Side-chain replacements in a minibinder against a winged helix-turn-helix regulator

The target is a winged helix-turn-helix transcriptional regulator from Pseudomonadota. The site combines a helical face with neighboring loops and strands, and mixes nonpolar and charged side chains. The binder is a helical protein of 73 residues. All structures and binding effects described here are predicted by computation, not measured in a laboratory.

Target sequence: MIASLPPLACTGARLRRLTRRVTVFYEQYLRTVGLRLTQYSLLAHLELEPQPLQRLAEKLEMDRTTLTRGIKPLVAAGWIVQTPGADARQRLLALSPEGVELRARAREVWARAQLELEAVMDRDFVAELNLNLDAALLRLKPALPEDN

Starting binder sequence: MSEAAEEIMEEADRVVESGDLSNEALFALLRKVYKIFEKHTGMSYDEIVEDPMASRIIVAAMSIIRKHKEAQQ

The predicted pose of the binder on its target:
Amino acid sequence: MIASLPPLACTGARLRRLTRRVTVFYEQYLRTVGLRLTQYSLLAHLELEPQPLQRLAEKLEMDRTTLTRGIKPLVAAGWIVQTPGADARQRLLALSPEGVELRARAREVWARAQLELEAVMDRDFVAELNLNLDAALLRLKPALPEDN
Amino acid sequence: MSEAAEEIMEEADRVVESGDLSNEALFALLRKVYKIFEKHTGMSYDEIVEDPMASRIIVAAMSIIRKHKEAQQ
């Protein structure tokens, strides 16, 4: 008999629990390149050309305050370059050359982690899960970044 | 993909031989790298970022640059 989840868990609770477990799984691999999963996600969505911080927040469906805190250590490490835009309140973000290299190293590590996740959860199960997650995302409106 | 890798490694070698390892030169190199991938594979920027083989090639090229920078210090 396969153990069941608590009967009162709502969809959101399931997603939070799954996110925690998946994060732990990926981070055991990403740690070898010194990144947390959220940091890899930030690097993966950055471009060589400077882009407004707000655009990155929209891409990631993150509020601006959370994003600003998340990029701080990456800027300090020299992986992200932050410059002022035409308006002094505007911040532009781009990868540095070191950031591009780190992202590429992290992508290789992530690909290995993904293969191991598929081995643990079954490849066909993961493919079906991803289809259901994509379908759910298409049915829900994108979250607007919180602006505080 | 092998044609893209060969051309990219040649560009990295040219940067090393030029002696100009400024951020401006490295950004110029990286712009060329993504254009070279696009030329040979038809992939968009986002597809290149997600491609494990493209990532290996980028790491190889930047490793040459990094090793040369370390030798200059």
């Amino acid at each position: 008999m396969i153990a069941s989840l608590p009967p009162l868990a709502c969809t959101g609770a399931r997603l939070r629990r799954l996110t925690r477990r998946v994060t732990v799984f990926y981070e055991q691999y990403l740690r070898t390149v010194g990144l947390r999963l959220t940091q890899y996600s930030l690097l993966a969505h950055l471009e060589l050309e400077p882009q407004p911080l707000q655009r990155l927040a929209e891409k990631l469906e993150m509020d601006r305050t959370t994003l600003t805190r998340g990029i701080k250590p990456l800027v300090a490490a020299g992986w992200i370059v932050q410059t002022p835009g035409a308006d002094a309140r505007q911040r532009l973000l781009a990868l540095s050359p070191e950031g591009v290299e780190l992202r590429a190293r992290a992508r290789e590590v992530w690909a290995r982690a993904q293969l191991e996740l598929e081995a643990v959860m079954d490849r066909d199960f993961v493919a079906e899960l991803n289809l259901n997650l994509d379908a759910a995302l298409l049915r829900l409106k994108p979250a607007l970044p919180e602006d505080n | 993909m092998s044609e893209a890798a060969e051309e990219i490694m040649e560009e990295a070698d040219r940067v090393v031989e030029s002696g100009d390892l400024s951020n401006e030169a490295l950004f110029a190199l990286l712009r060329k790298v993504y254009k070279i991938f696009e030329k040979h594979t038809g992939m968009s920027y986002d597809e290149i970022v997600e491609d494990p083989m493209a990532s290996r090639i980028i790491v190889a090229a930047m490793s040459i640059i990094r090793k040369h920078k370390e030798a200059q210090q």

At the outset, binder helix 2 covers target Leu48 and Pro97, helix 3 meets target Leu46, Glu47 and Arg103, and helix 4 lies along the target helix from Pro97 to Glu108. Each variant is built on and compared with the parent sequence, meaning the best design so far.

The predicted effect of p.Ile58Lys is to reduce binding greatly. In binder helix 4, Ile58 rests against target Ala104, whereas the variant has no reliable bound structure. A charge is probably costly against this small nonpolar surface.

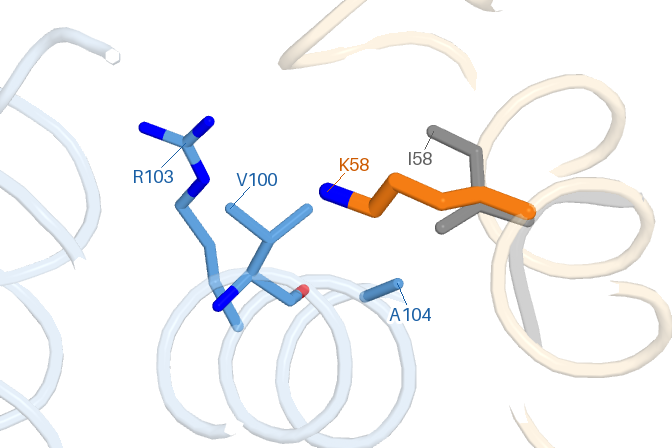
Replacement p.Ile58Lys overlaid on the parent's pose near target Val100, Arg103 and Ala104, with the old side chain gray, the new one orange and target residues blue. These views use one predicted model apiece and draw its polar contacts as dashes; the text goes by what most predictions agree on, which may be fewer bonds.

For p.Arg66Tyr, the computed verdict is strongly destabilizing for binding. Arg66, also in helix 4, forms a salt bridge with target Glu101, despite lying near the positive target Arg105. The variant cannot be placed with confidence, plausibly because tyrosine cannot supply that charge pairing.

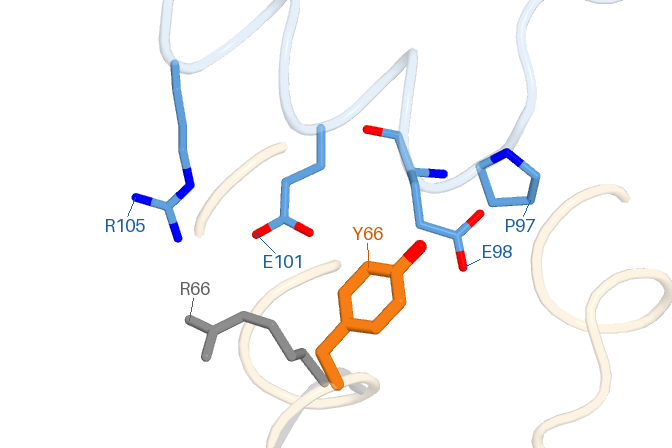
Replacement p.Arg66Tyr overlaid on the parent's pose near target Glu101 and Arg105.

The p.Val59Thr variant is expected to bind less tightly than the parent sequence. Val59 in helix 4 packs against target Ala104 and Arg105, and with threonine the binding arrangement becomes uncertain. The two side chains are similar in shape, so the added hydroxyl probably suits this patch poorly.

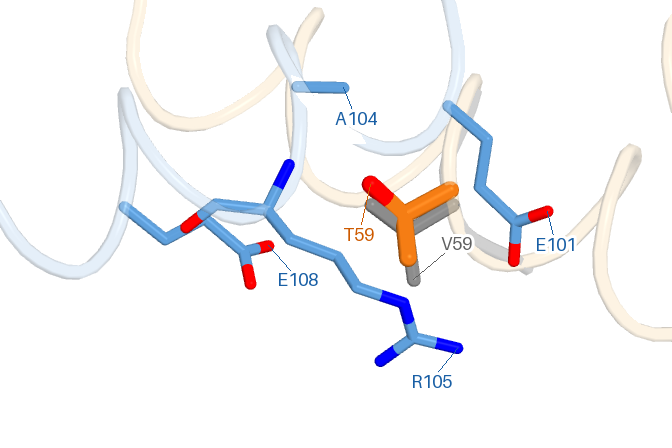
Replacement p.Val59Thr overlaid on the parent's pose near target Ala104 and Arg105.

Modelled binding by p.Asp51Pro/p.Arg66Asn falls far behind that of the parent sequence. Asp51, in a binder loop, only grazes target Arg107, and no dependable complex emerges for the variant. Proline restricts the backbone and asparagine cannot form the salt bridge to target Glu101, so either could be responsible.

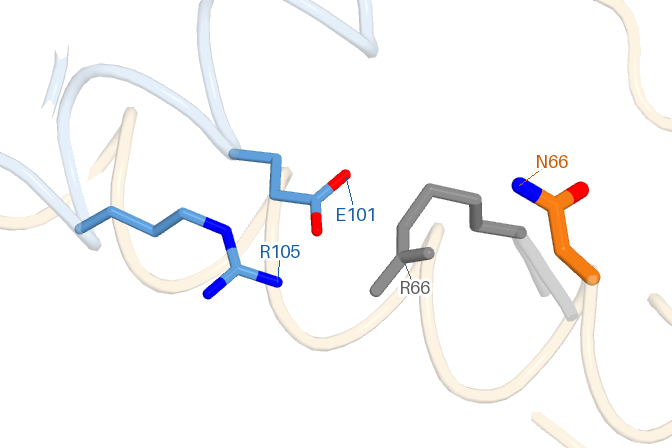
Replacement p.Arg66Asn overlaid on the parent's pose near target Glu101 and Arg105.

What p.Val49Ile does to predicted binding is reduce it. Val49 in helix 3 leans on target Arg103, while the isoleucine variant has no well-defined placement. There may be little room here for a larger side chain.

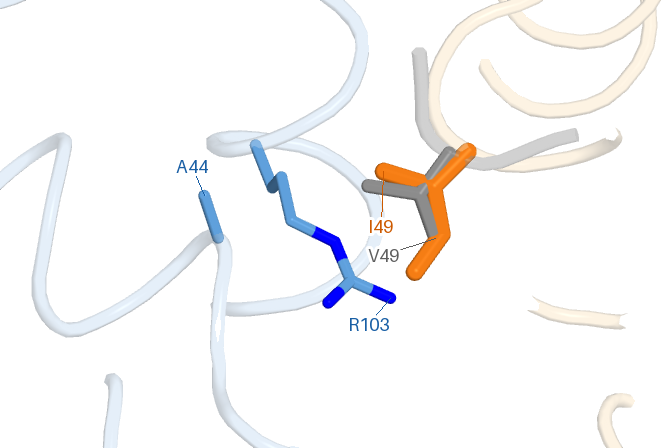
Replacement p.Val49Ile beside target Ala44 and Arg103.

The computed verdict on p.Arg66Lys is a large destabilization of binding, again without a trustworthy complex. Lysine keeps the positive charge, so charge alone appears insufficient. Pairing with target Glu101 may need the reach and forked hydrogen-bonding tip of arginine.

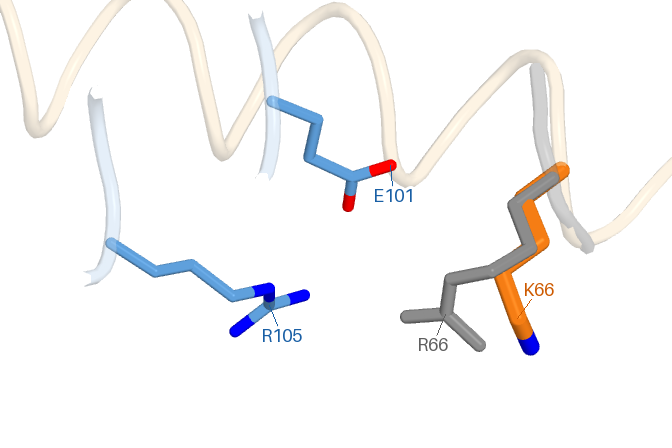
Replacement p.Arg66Lys overlaid on the parent's pose near target Glu101 and Arg105.

The p.Phe27Tyr/p.Pro52Leu variant is predicted to bind much more tightly than the parent sequence. In helix 2, Tyr27 keeps phenylalanine's packing on target Ser96 and Pro97, reaches Leu48, and hydrogen-bonds to the backbone of Leu95. In helix 4, Leu52 settles against target Glu108 and Ala111, which proline only brushes, although binder Arg56 stops packing on Glu108. Either replacement could drive the gain, and both are carried forward.

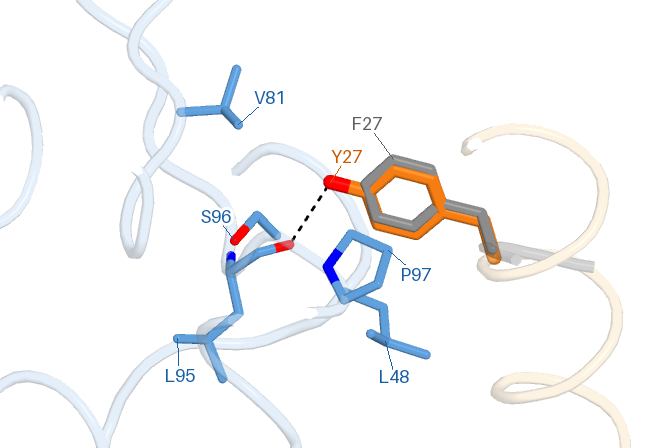
Replacement p.Phe27Tyr among target Leu48, Leu95, Ser96 and Pro97.

Modelled binding by p.Asp46Asn surpasses that of the parent sequence. Neither side chain at this helix 3 position makes lasting contact with the target. Binder Arg66 no longer lies close to target Arg105, but the contacts offer no direct explanation. Asn46 joins the parent sequence.

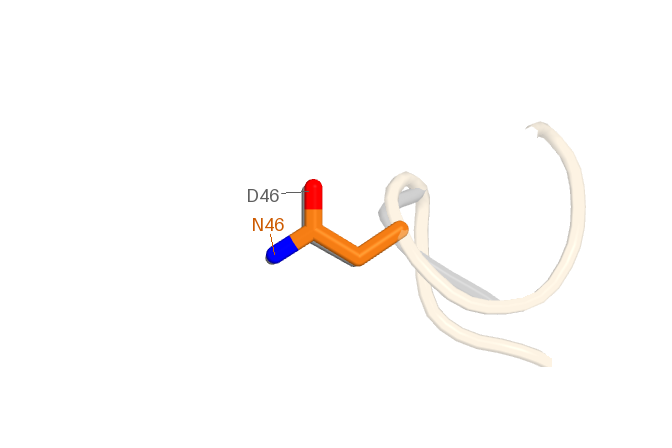
Replacement p.Asp46Asn, with no target residue close enough to be drawn.

The predicted effect of p.Ile48Val on binding is essentially nothing. This helix 3 position has no steady target contact with either residue, though binder Arg66 again approaches target Arg105. The parent sequence keeps Ile48.

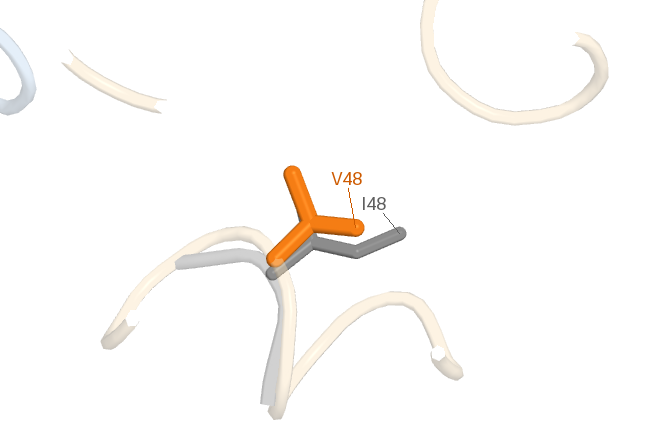
Replacement p.Ile48Val, with no target residue near enough to appear.

For p.Val49Arg/p.Arg66Ala, the computed verdict is strongly destabilizing. Arg49 hydrogen-bonds to the backbone of target Leu46 and packs on Arg103, but brings like charges together. Binder Tyr45 loses its hydrogen bonds to both residues and turns to the backbone of target Leu48. Ala66 meanwhile gives up the salt bridge to target Glu101, so the loss cannot be assigned to one replacement.

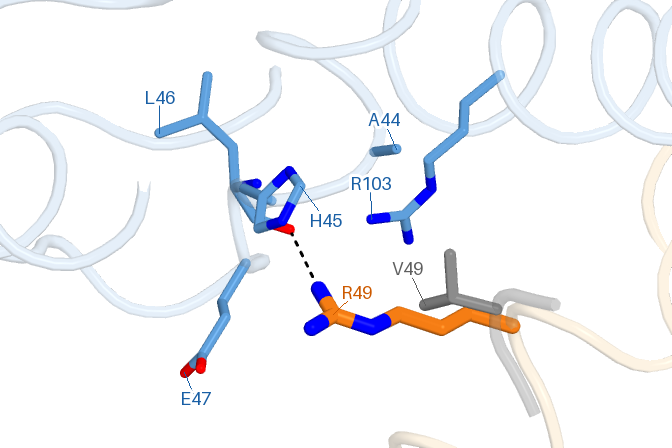
Replacement p.Val49Arg beside target Leu46, Glu47 and Arg103.

The p.Leu30Tyr/p.Leu52Tyr variant is expected to bind far less tightly than the parent sequence. Leu30 in helix 2 sits among target Leu48, Pro97 and Val100, and Leu52 covers target Glu108 and Ala111. No convincing complex is found, perhaps because an aromatic ring crowds one or both places.

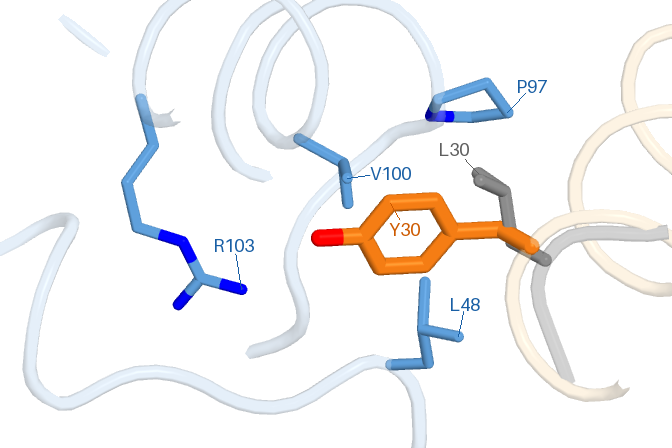
Replacement p.Leu30Tyr overlaid on the parent's pose near target Leu48, Pro97 and Val100.

Modelled binding by p.Val59Ile resembles that of the parent sequence, which retains Val59. Isoleucine preserves the packing on target Ala104 and Arg105. Set beside the threonine result, this suggests that nonpolar character matters more here than exact size.

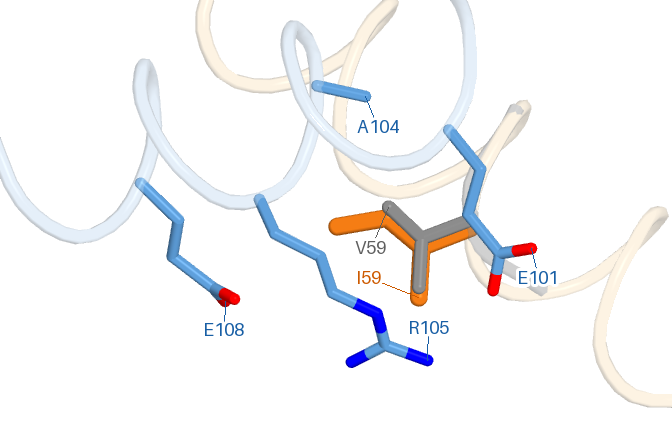
Replacement p.Val59Ile beside target Ala104 and Arg105.

What p.Tyr45Trp/p.Met62Leu does to predicted binding is weaken it. In helix 3, Trp45 packs on target Leu46 and Glu47 but lacks tyrosine's hydrogen bonds to the Leu46 backbone and Arg103. In helix 4, Leu62 touches target Glu101 as methionine does, and binder Arg66 nears target Arg105. The lost hydrogen bonds are a likely cause, though neither replacement is tested alone.

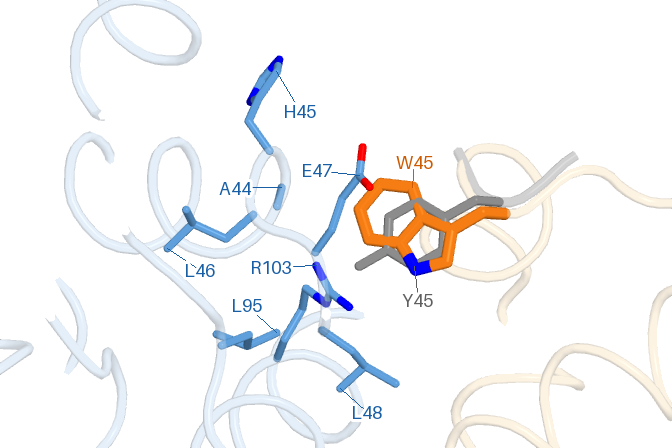
Replacement p.Tyr45Trp near target Leu46, Glu47 and Arg103.

The computed verdict on p.Arg31Gln/p.Tyr45His is a large loss of binding. In helix 2, Gln31 forfeits arginine's salt bridge to target Glu49 and only skims Leu48. The shorter His45 scarcely reaches target Glu47 and Arg103, and tyrosine's hydrogen bonds disappear. Both losses may contribute.

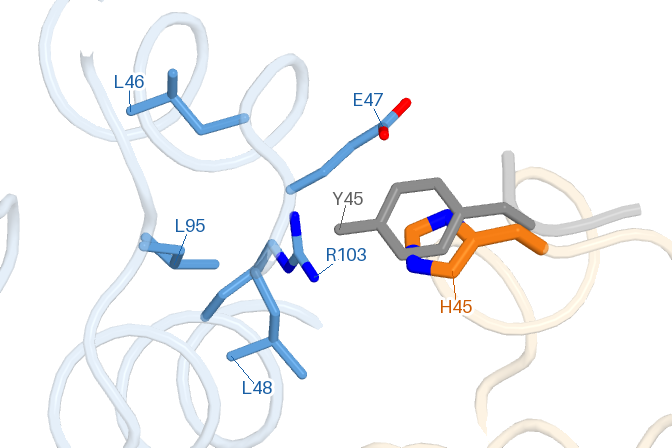
Replacement p.Tyr45His near target Leu46, Glu47 and Arg103.

The p.Tyr34Ala/p.Leu52Ile variant is predicted to bind much less tightly than the parent sequence, and its placement is unresolved. Tyr34 in helix 2 packs on target Leu48 and hydrogen-bonds to Arg103, roles that alanine is too small to fill. Isoleucine, branched nearer the backbone, may also fit target Glu108 and Ala111 less well than Leu52.

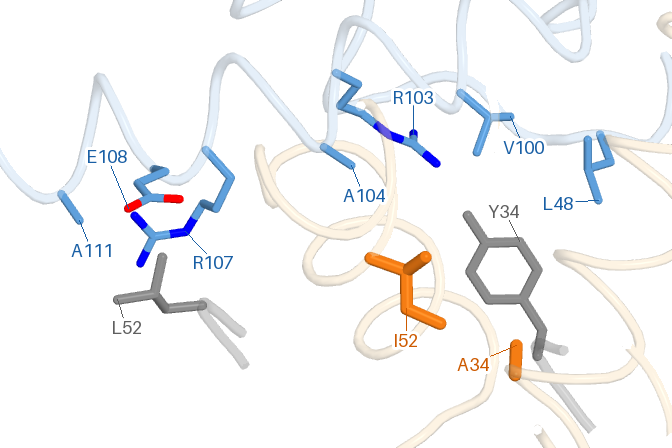
Replacements p.Tyr34Ala/p.Leu52Ile overlaid on the parent's pose near target Leu48, Arg103, Glu108 and Ala111.

Modelled binding by p.Leu30Val/p.Arg56Glu trails far behind that of the parent sequence, with no credible complex. Valine may underfill the space among target Leu48, Pro97 and Val100. In helix 4, the parent's Arg56 forms a salt bridge with target Glu108, which glutamate would be expected to repel. The two effects cannot be separated.

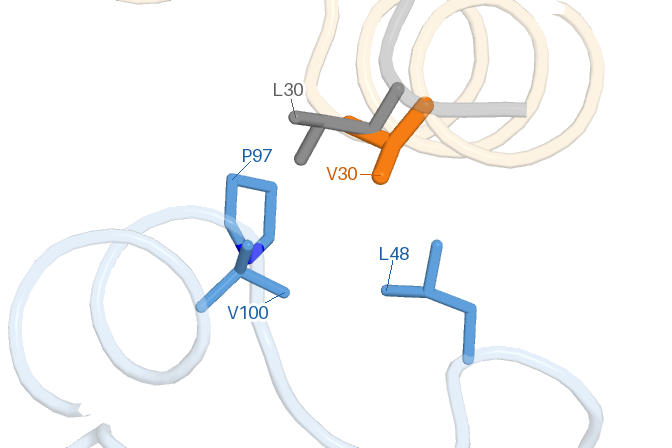
Replacement p.Leu30Val beside target Leu48, Pro97 and Val100.

The predicted effect of p.Asn23Gln/p.Glu50Asp is to improve binding. In helix 2, Asn23 makes only glancing contact with target Pro97 and Glu98, whereas the longer Gln23 packs on the first and hydrogen-bonds to the second. In helix 3, Asp50 preserves a backbone hydrogen bond to target Arg107, and binder Arg56 resumes packing on target Glu108. Glutamine's reach is a plausible explanation but is not isolated, and both replacements are kept.

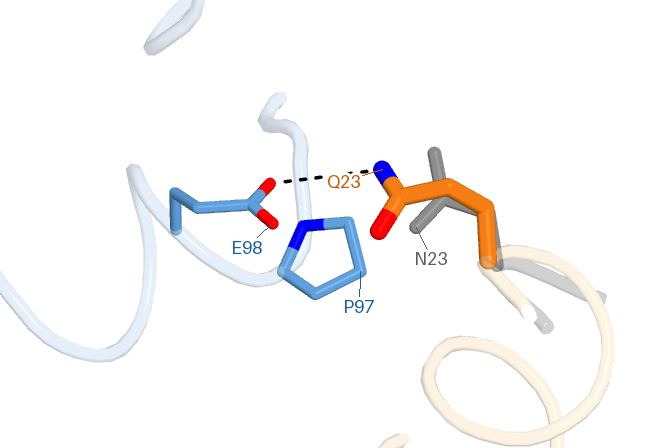
Replacement p.Asn23Gln beside target Pro97 and Glu98.

This variant is the best design overall, carrying p.Asn23Gln/p.Phe27Tyr/p.Asp46Asn/p.Glu50Asp/p.Pro52Leu. Its interface is modelled with confidence, and its predicted binding is far better than that of the starting design.

Final binder sequence: MSEAAEEIMEEADRVVESGDLSQEALYALLRKVYKIFEKHTGMSYNEIVDDLMASRIIVAAMSIIRKHKEAQQ

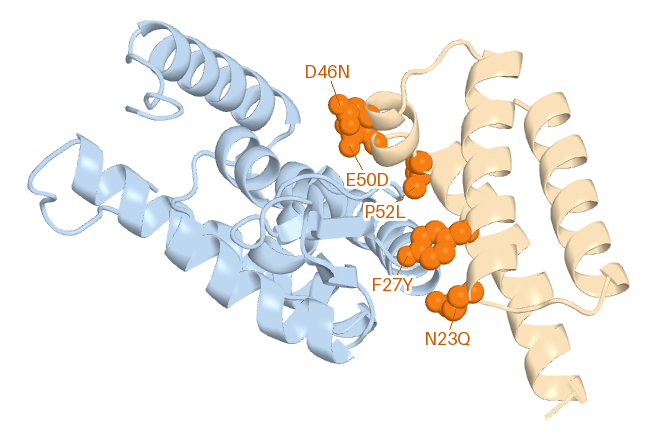
The final complex, with the target pale blue, the binder pale orange and side chains that differ from the start shown as orange spheres.

The predictions favor a binder that covers target Leu48, Pro97 and Val100 with Leu26, Tyr27, Leu30 and Tyr34, and lays aliphatic side chains at positions 52, 58 and 59 along the target helix from Ala104 to Ala111. Target Arg103 is best met by compact Val49 and the hydroxyls of binder Tyr34 and Tyr45. Binder Tyr27 and Tyr45 also bond to the target backbone, and Gln23 reaches target Glu98. Arginines at binder positions 31, 56 and 66 pair with target Glu49, Glu108 and Glu101, respectively.

The clearest things to avoid, in these predictions, are lysine at binder position 58, threonine at 59, extra bulk at 49 and the loss of arginine at 66, even to lysine. Paired replacements suggest, less firmly, keeping the leucines at 30 and 52, the tyrosines at 34 and 45, and the arginines at 31 and 56.